Substitutions in a minibinder against a Rotaria ENTH domain-containing protein

The target was an ENTH domain-containing protein from Rotaria, with the sequence: MSVNKNRSSTVYLNQLITNIPLRQKIADQNDRDKFEWNQWQSATKAINNVEVSPKEKHVRNLILGTFRLEGSRLFWSMMIRINIESHPVIGWKFCYIIHRLLRDGHKNVGLN

The starting design was an 81-residue minibinder: MDEELKEELERLVEAKKEIEKFIKQLKSNGGFSLNKKIIKILEIGLKYIDERIKILIRKAIKRGISKEEIEEFIEKINKNN

Structure prediction before any mutation:
Amino acid sequence: MSVNKNRSSTVYLNQLITNIPLRQKIADQNDRDKFEWNQWQSATKAINNVEVSPKEKHVRNLILGTFRLEGSRLFWSMMIRINIESHPVIGWKFCYIIHRLLRDGHKNVGLN
Amino acid sequence: MDEELKEELERLVEAKKEIEKFIKQLKSNGGFSLNKKIIKILEIGLKYIDERIKILIRKAIKRGISKEEIEEFIEKINKNN
């Protein structure tokens, strides 16, 4: 059973003007941008030069991020940008975070 | 040994062990450019975790804990599986 689409110029023009796939694509990109921004905030607040253990809320958010993405690709892209070689405190806080991701994160973190 | 110092040292030694295991897995899986970048970042992290462990050991010695006692504690952590 197939139903032929009505090809009125009004319906076709509305589809071009509204660009329904573009609006969905823009909304999906906004959700991804918000998620990546949130992950970046947690990463930079957890991995900084302040000599205290990373706050658990940021660690948990990074852990949850690995489940949403089913992996650690975003985490690694952020670590390249942080330049963990720049300061010893940043370096060992990174190690604490990756240990927590290996232990508590998505299984693909350890397979990557 | 002070409870806070003991906990931090334990976390770092455990993290070092798991990171070394992960590096070995990445090398054996044969990944190319991406795994090489991840391995380099992890090796940099291991350098700094070693420096932090050294700092904690110096703190323990200043607090009067013997080097032998510290070594036994670390060995116990490495044996826990």
């Amino acid at each position: 059973m197939s139903v032929n689409k009505n090809r009125s110029s009004t319906v076709y023009l509305n589809q071009l003007i509204t660009n329904i796939p573009l609006r969905q694509k823009i909304a999906d990109q906004n959700d991804r941008d918000k998620f990546e921004w949130n992950q970046w905030q947690s990463a930079t607040k957890a991995i900084n030069n302040v000599e205290v253990s990373p706050k658990e809320k940021h660690v948990r958010n990074l852990i949850l991020g690995t489940f949403r993405l089913e992996g650690s690709r975003l985490f690694w892209s952020m670590m390249i940008r942080i330049n963990i070689e720049s300061h010893p405190v940043i370096g060992w806080k990174f190690c604490y975070i990756i240990h927590r991701l290996l232990r508590d994160g998505h299984k693909n973190v350890g397979l990557n | 040994m002070d409870e806070e110092l003991k906990e931090e040292l334990e976390r770092l030694v455990e993290a070092k062990k798991e990171i070394e295991k992960f590096i070995k897995q990445l090398k054996s899986n044969g990944g190319f450019s991406l795994n090489k970048k991840i391995i380099k970042i992890l090796e940099i992290g291991l350098k700094y975790i070693d420096e932090r462990i050294k700092i904690l050991i110096r703190k323990a010695i200043k607090r009067g804990i013997s080097k032998e006692e510290i070594e036994e504690f670390i060995e116990k952590i490495n044996k826990n599986n």

All structures and binding effects described here were predicted by computation, not measured in the laboratory.

1. The first round changed the binder's A to S at position 15 and I to Q at position 41. Computed binding went up. In helix 1, S15 still lay against target H99 and added a hydrogen bond to it. In helix 2, Q41 gave up the isoleucine's contact with target W76, kept target I84 and F94, and hydrogen-bonded to the backbone of target M79. Either new bond may have helped, and this design became the incumbent.

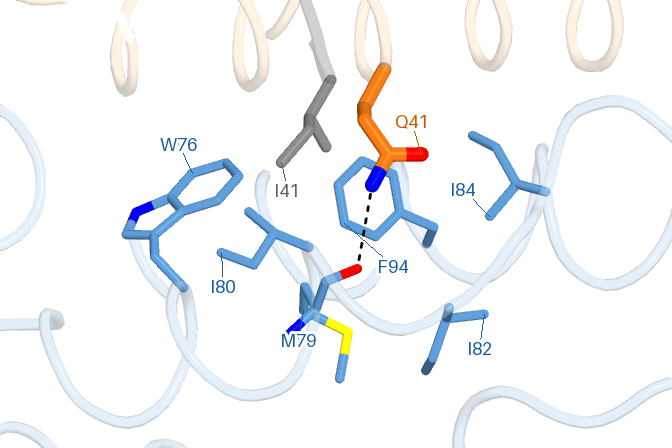
I to Q at position 41 near target W76, M79, I84 and F94, with the old side chain gray, the new one orange and target residues blue. The close-ups each come from a single predicted structure, whose polar contacts are dashed; the text goes by what most predictions agree on, which may be fewer bonds.

2. Substituting L to Y at position 34 and E to R at position 51, both in helix 2, was computed to be unfavorable. Y34 settled against target W76 and I80, and R51 against target P88, where the original residues had only grazed the surface. These added contacts did not explain the decline, and the incumbent stayed.

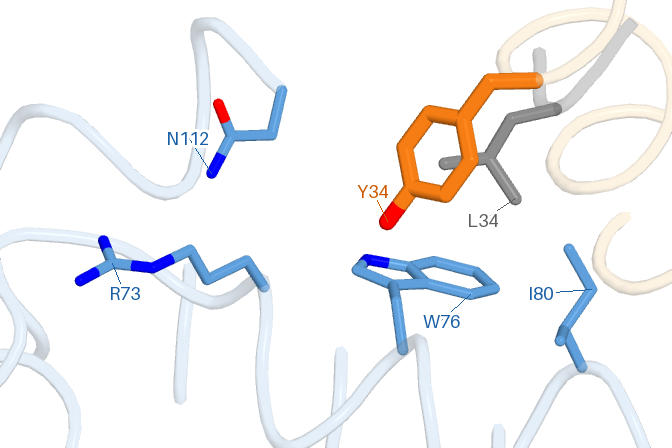
L to Y at position 34, with target W76 and I80.

3. With R to L at position 11 and Y to N at position 48, computed binding went down. L11 still met target Y96 but could not hydrogen-bond to target S53. N48, in helix 2, kept target P88 and G91 and reached W92, while losing H87 and both the packing and the backbone hydrogen bond at E85. Either lost bond could have mattered, and the pair was discarded.

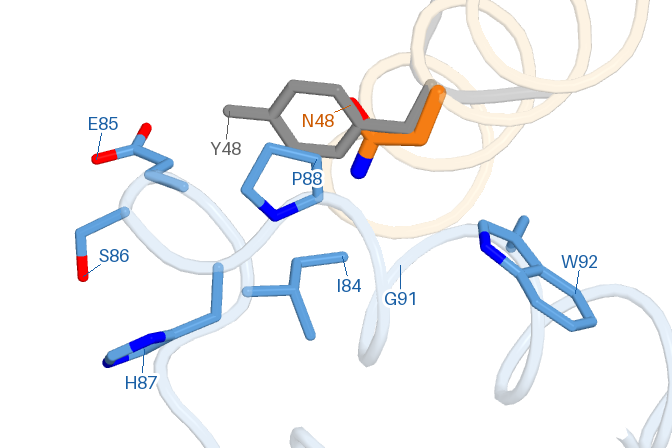
Y to N at position 48, with target E85, H87, P88, G91 and W92.

4. The substitutions L to A at position 12 and G to N at position 45 were predicted to be strongly deleterious. No reliable bound arrangement emerged, and the incumbent remained. L12 had rested on target W92, while G45 in helix 2 lay close to target I84, G91, W92 and C95. Alanine may have removed useful packing, or asparagine may have crowded a close approach between helices.

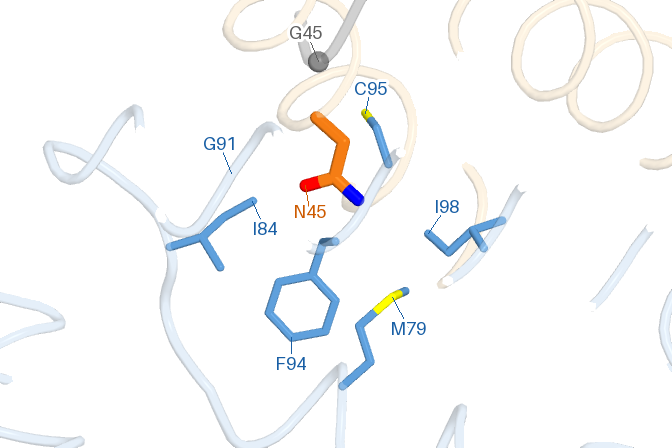
G to N at position 45, with target I84, G91, F94 and C95.

5. This round combined F to L at position 22 with R to Y at position 52. Computed binding fell sharply, the complex could not be modelled with confidence, and neither change was kept. In helix 1, F22 had covered target W76, I98, L102 and G110. In helix 2, R52 had lain against target W92 and formed a salt bridge with target E51, which uncharged tyrosine could not reproduce.

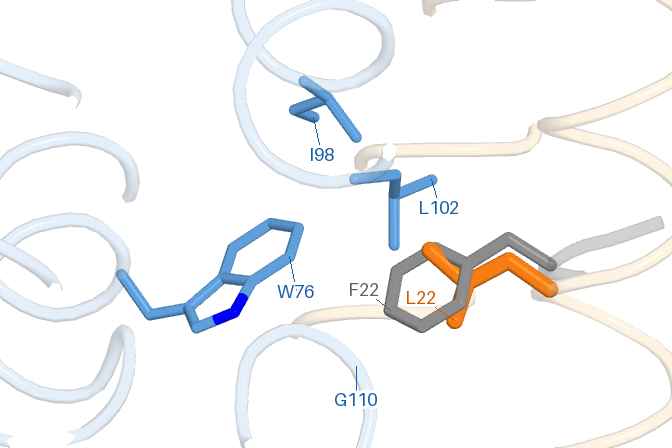
F to L at position 22, with target W76, I98, L102 and G110.

6. Changing E to P at position 8 and Y to M at position 48 was computed to be unfavorable, so the incumbent stood. P8 lost a marginal contact with target W92, and proline may also have disturbed helix 1. M48 retained target P88 and G91 but lost H87 and E85, including the backbone hydrogen bond that the tyrosine had made.

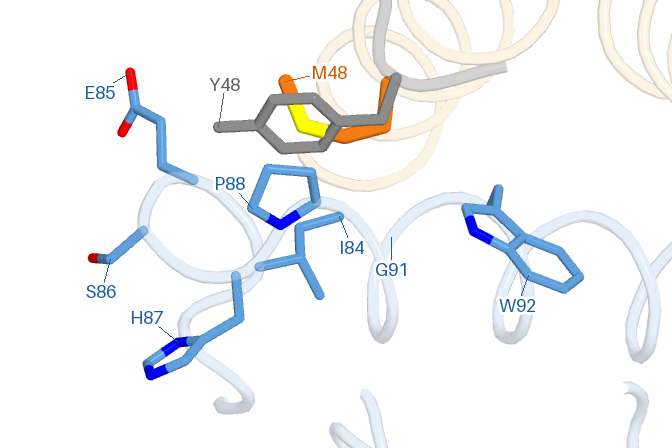
Y to M at position 48, with target E85, H87, P88 and G91.

7. After E to D at position 18 and I to K at position 44, computed binding rose greatly. In helix 1, E18 had simply rested against target H99; the shorter D18 also hydrogen-bonded to it and formed a salt bridge with target R103. In helix 2, K44 preserved the packing on target I84 and E85 and added a salt bridge to E85. Elsewhere, binder Y48 bonded to the backbone of target S86 and binder N81 to target R103, although S15 lost its hydrogen bond. Charge pairing probably drove the gain, and both substitutions entered the incumbent.

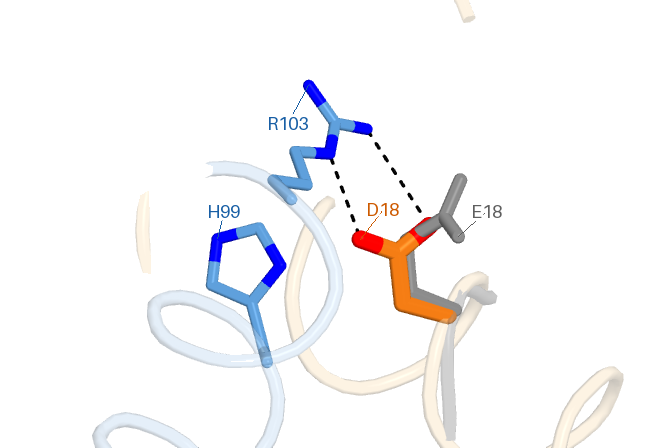
E to D at position 18, with target H99 and R103.

8. The pair I to V at position 19 and F to L at position 22 was predicted to be deleterious and was dropped. V19 kept target C95 but no longer reached I98, while L22 met target W76, L102 and G110 as the phenylalanine had. Two smaller side chains on helix 1 plausibly filled this hydrophobic surface less completely.

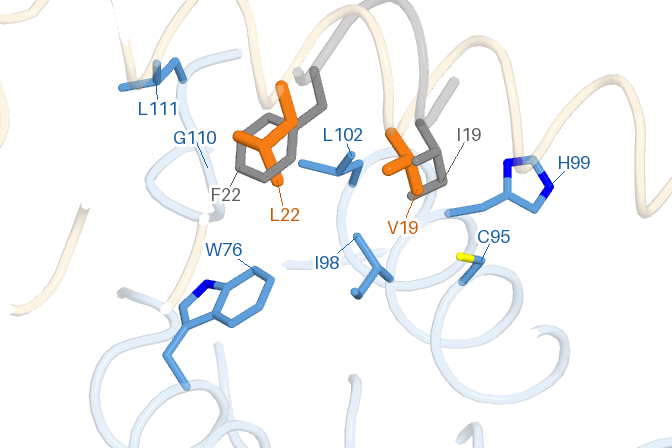
F to L at position 22 and I to V at position 19, with target W76, C95, I98, L102 and G110.

9. Substituting R to Q at position 11 and L to M at position 12 was predicted to be beneficial. Q11 maintained the hydrogen bond to target S53 and the contact with Y96, suggesting that neither needed a positive charge. The longer, flexible M12 spanned target W92 and Y96, where leucine had met only W92. This wider aromatic contact may have contributed, and the design became the incumbent.

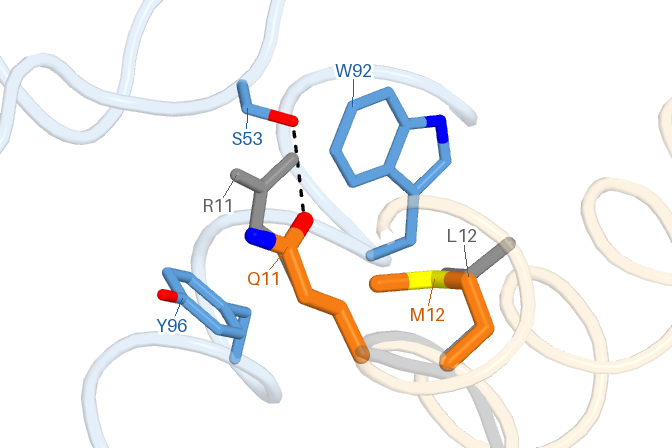
R to Q at position 11 and L to M at position 12, with target S53, W92 and Y96.

10. With I to V at position 19 and E to R at position 71, computed binding decreased, and the incumbent was retained. Position 71, in helix 3, had no persistent target contact either way, and V19 this time kept both target C95 and I98. Binder Q25 and Q41 lost hydrogen bonds to the backbone of target G110 and I84, respectively, though Q41 gained one to M79. A looser fit around valine was possible, but the contacts gave no clear cause.

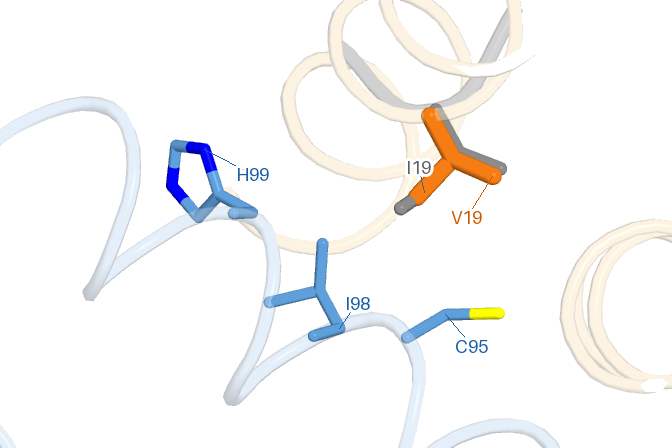
I to V at position 19, with target C95 and I98.

11. The substitutions F to W at position 22 and N to G at position 35 were computed to be highly unfavorable and were rejected. W22 added target I98 and a hydrogen bond to the backbone of G110, but binder Q25 lost its own bond there, and binder I38 and Q41 also lost contacts. G35 gave up a faint contact with target N112. The larger ring may have displaced its neighbors, or glycine may have destabilized helix 2.

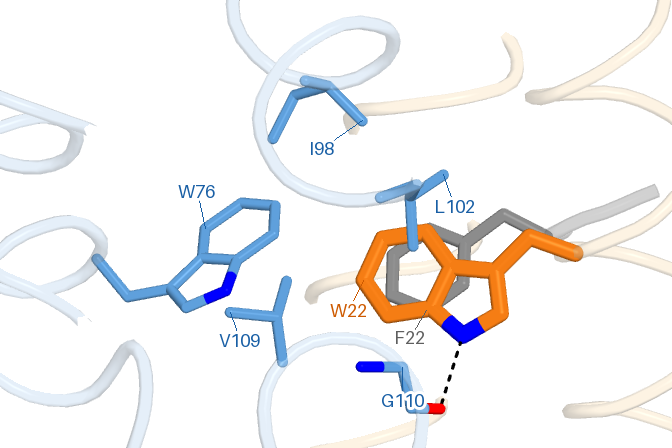
F to W at position 22, with target W76, I98, L102 and G110.

12. This round tested D to E at position 18 and Y to F at position 48. Computed binding went down, leaving the incumbent in place. E18 still touched target H99 but lost the hydrogen bond to it and the salt bridge to R103. As in round 7, the shorter acid appeared better positioned. F48, lacking the hydroxyl, lost target H87 and the hydrogen bond to the backbone of S86, which may also have contributed.

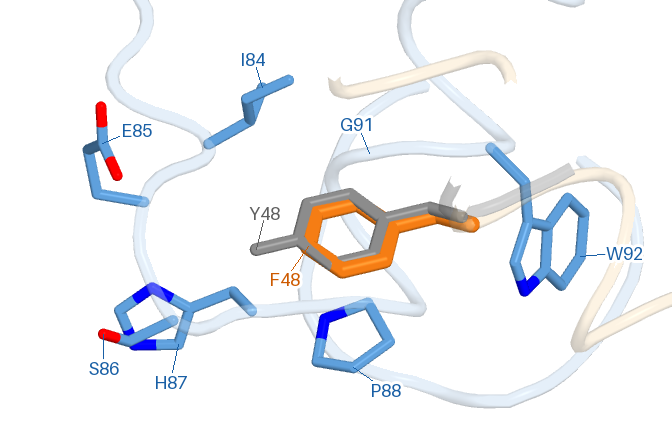
Y to F at position 48, with target I84, S86, H87, P88 and G91.

13. With M to V at position 12 and Q to Y at position 41, computed binding dropped steeply, and neither was adopted. V12 only brushed target W92 and lost Y96. Y41 lay against target W76, I80, I84 and F94 but forfeited the glutamine's hydrogen bonds to the backbone of I82 and I84. Added bulk seemed a poor exchange for an amide suited to this target loop, although the valine could equally have been responsible.

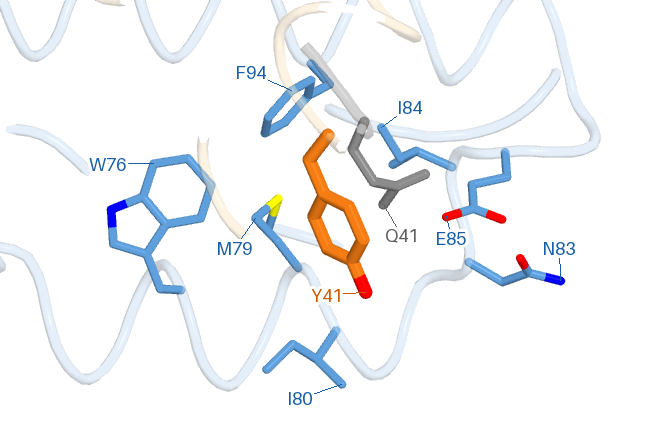
Q to Y at position 41, with target W76, I80, I84 and F94.

14. Changing Q to K at position 25 and L to S at position 42 was predicted to be deleterious, and the incumbent was kept. K25, in helix 1, lost the hydrogen bond to the backbone of target G110. L42, in helix 2, had made only light contact with target F94, C95 and I98, but a small polar serine was probably ill-suited to these hydrophobic surroundings.

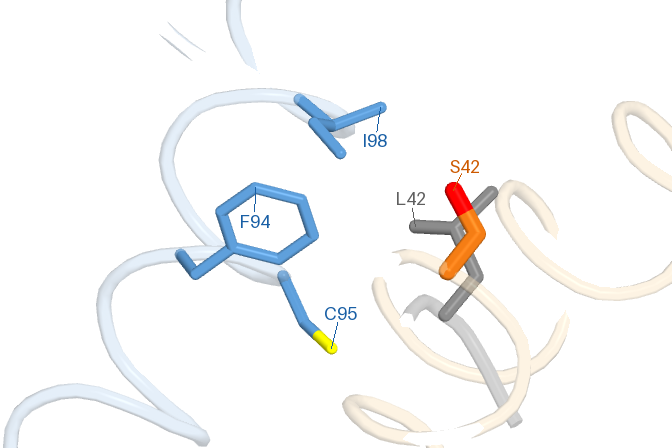
L to S at position 42, with target F94, C95 and I98.

15. The substitutions N to D at position 35 and E to D at position 51 were predicted to be neutral and were not carried forward. D35 grazed target N112 as asparagine had, and D51 lost a slight contact with target P88. Both positions were peripheral, which probably accounted for the tolerance.

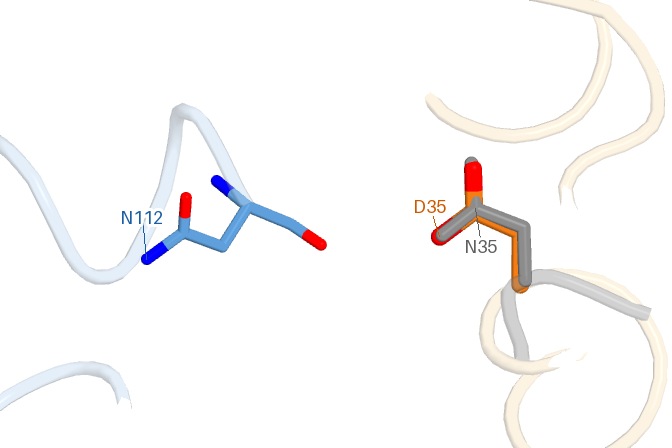
N to D at position 35, with target N112.

16. With E to P at position 14 and Y to D at position 48, computed binding was essentially unchanged, and the incumbent stayed. P14, in helix 1, remained at the margin of target H99 and R103. D48 kept target P88 and G91 and gained W92, but lost I84, H87 and the backbone bond to S86. Binder K44 exchanged its salt bridge for a hydrogen bond to the backbone of target I84. The contacts did not explain why this pair was tolerated when the other replacements of Y48 had accompanied declines.

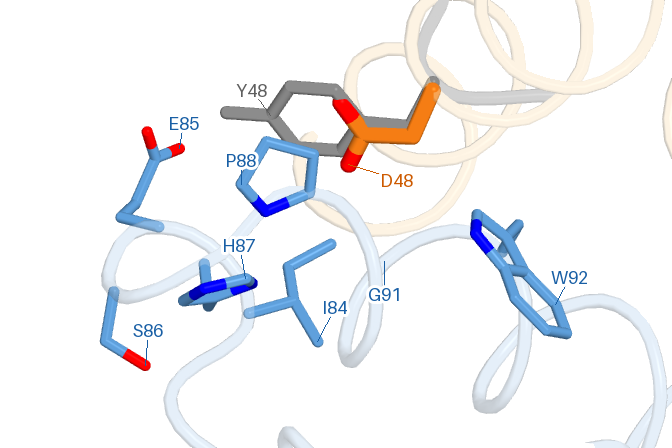
Y to D at position 48, with target S86, H87, P88, G91 and W92.

17. The pair M to Y at position 12 and G to L at position 45 was computed to be strongly unfavorable. It yielded no dependable model of the complex and was discarded. Leucine may have crowded target I84, G91 and C95, and tyrosine may have fitted poorly against target W92 and Y96. As in round 4, both positions changed together, so their effects could not be separated.

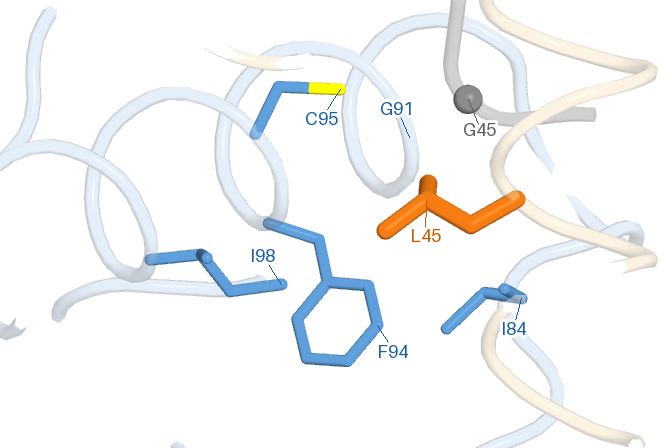
G to L at position 45, with target I84, G91, F94 and C95.

The best design overall was the incumbent from round 9, which carried the substitutions of rounds 1, 7 and 9. Its interface was modelled confidently, and its predicted binding was far better than that of the start. Its sequence was: MDEELKEELEQMVESKKDIEKFIKQLKSNGGFSLNKKIIKQLEKGLKYIDERIKILIRKAIKRGISKEEIEEFIEKINKNN

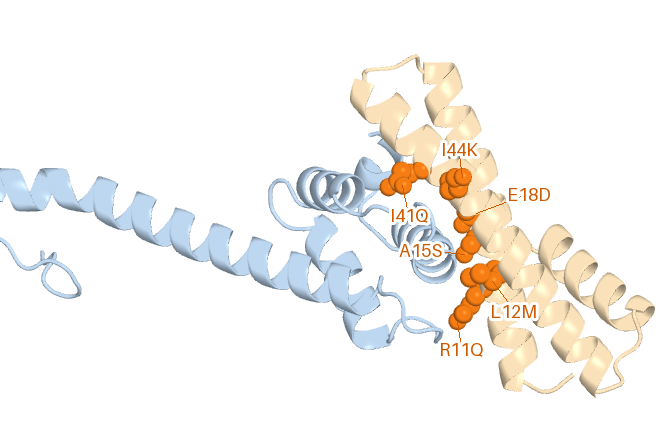
The final complex, with the target pale blue, the binder pale orange and side chains that differ from the start as orange spheres.

Because substitutions came in pairs, preferences at single positions remained inferences. The predictions favored a hydrophobic center on binder helices 1 and 2: M12 against target W92 and Y96, I19 against C95 and I98, F22 against W76, L102 and G110, and I38 against W76 and I80. Binder L42 and I49 stayed nonpolar, and G45 left room for a close approach.

Around this center, the predictions favored matched polar side chains. The largest gain came with a short acid at binder position 18, facing target H99 and R103, and lysine at 44, facing target E85. Binder R52 paired with target E51, and the small S15 lay against target H99. Glutamines at binder positions 11, 25 and 41 supplied hydrogen bonds to target S53 and to the backbone at G110, I82 and I84. Tyrosine served at 48, beside target S86 and P88, although a design with aspartate there fared similarly.

The predictions argued against enlarging binder G45, shrinking I19 or L42, replacing F22 with leucine or tryptophan, and placing a short or aromatic side chain at position 12. Extra bulk at 34 or 41 made more contacts without improving the designs that carried it, so the predictions favored side chains matched to the target in length, charge and hydrogen bonding over those that simply touched more of it.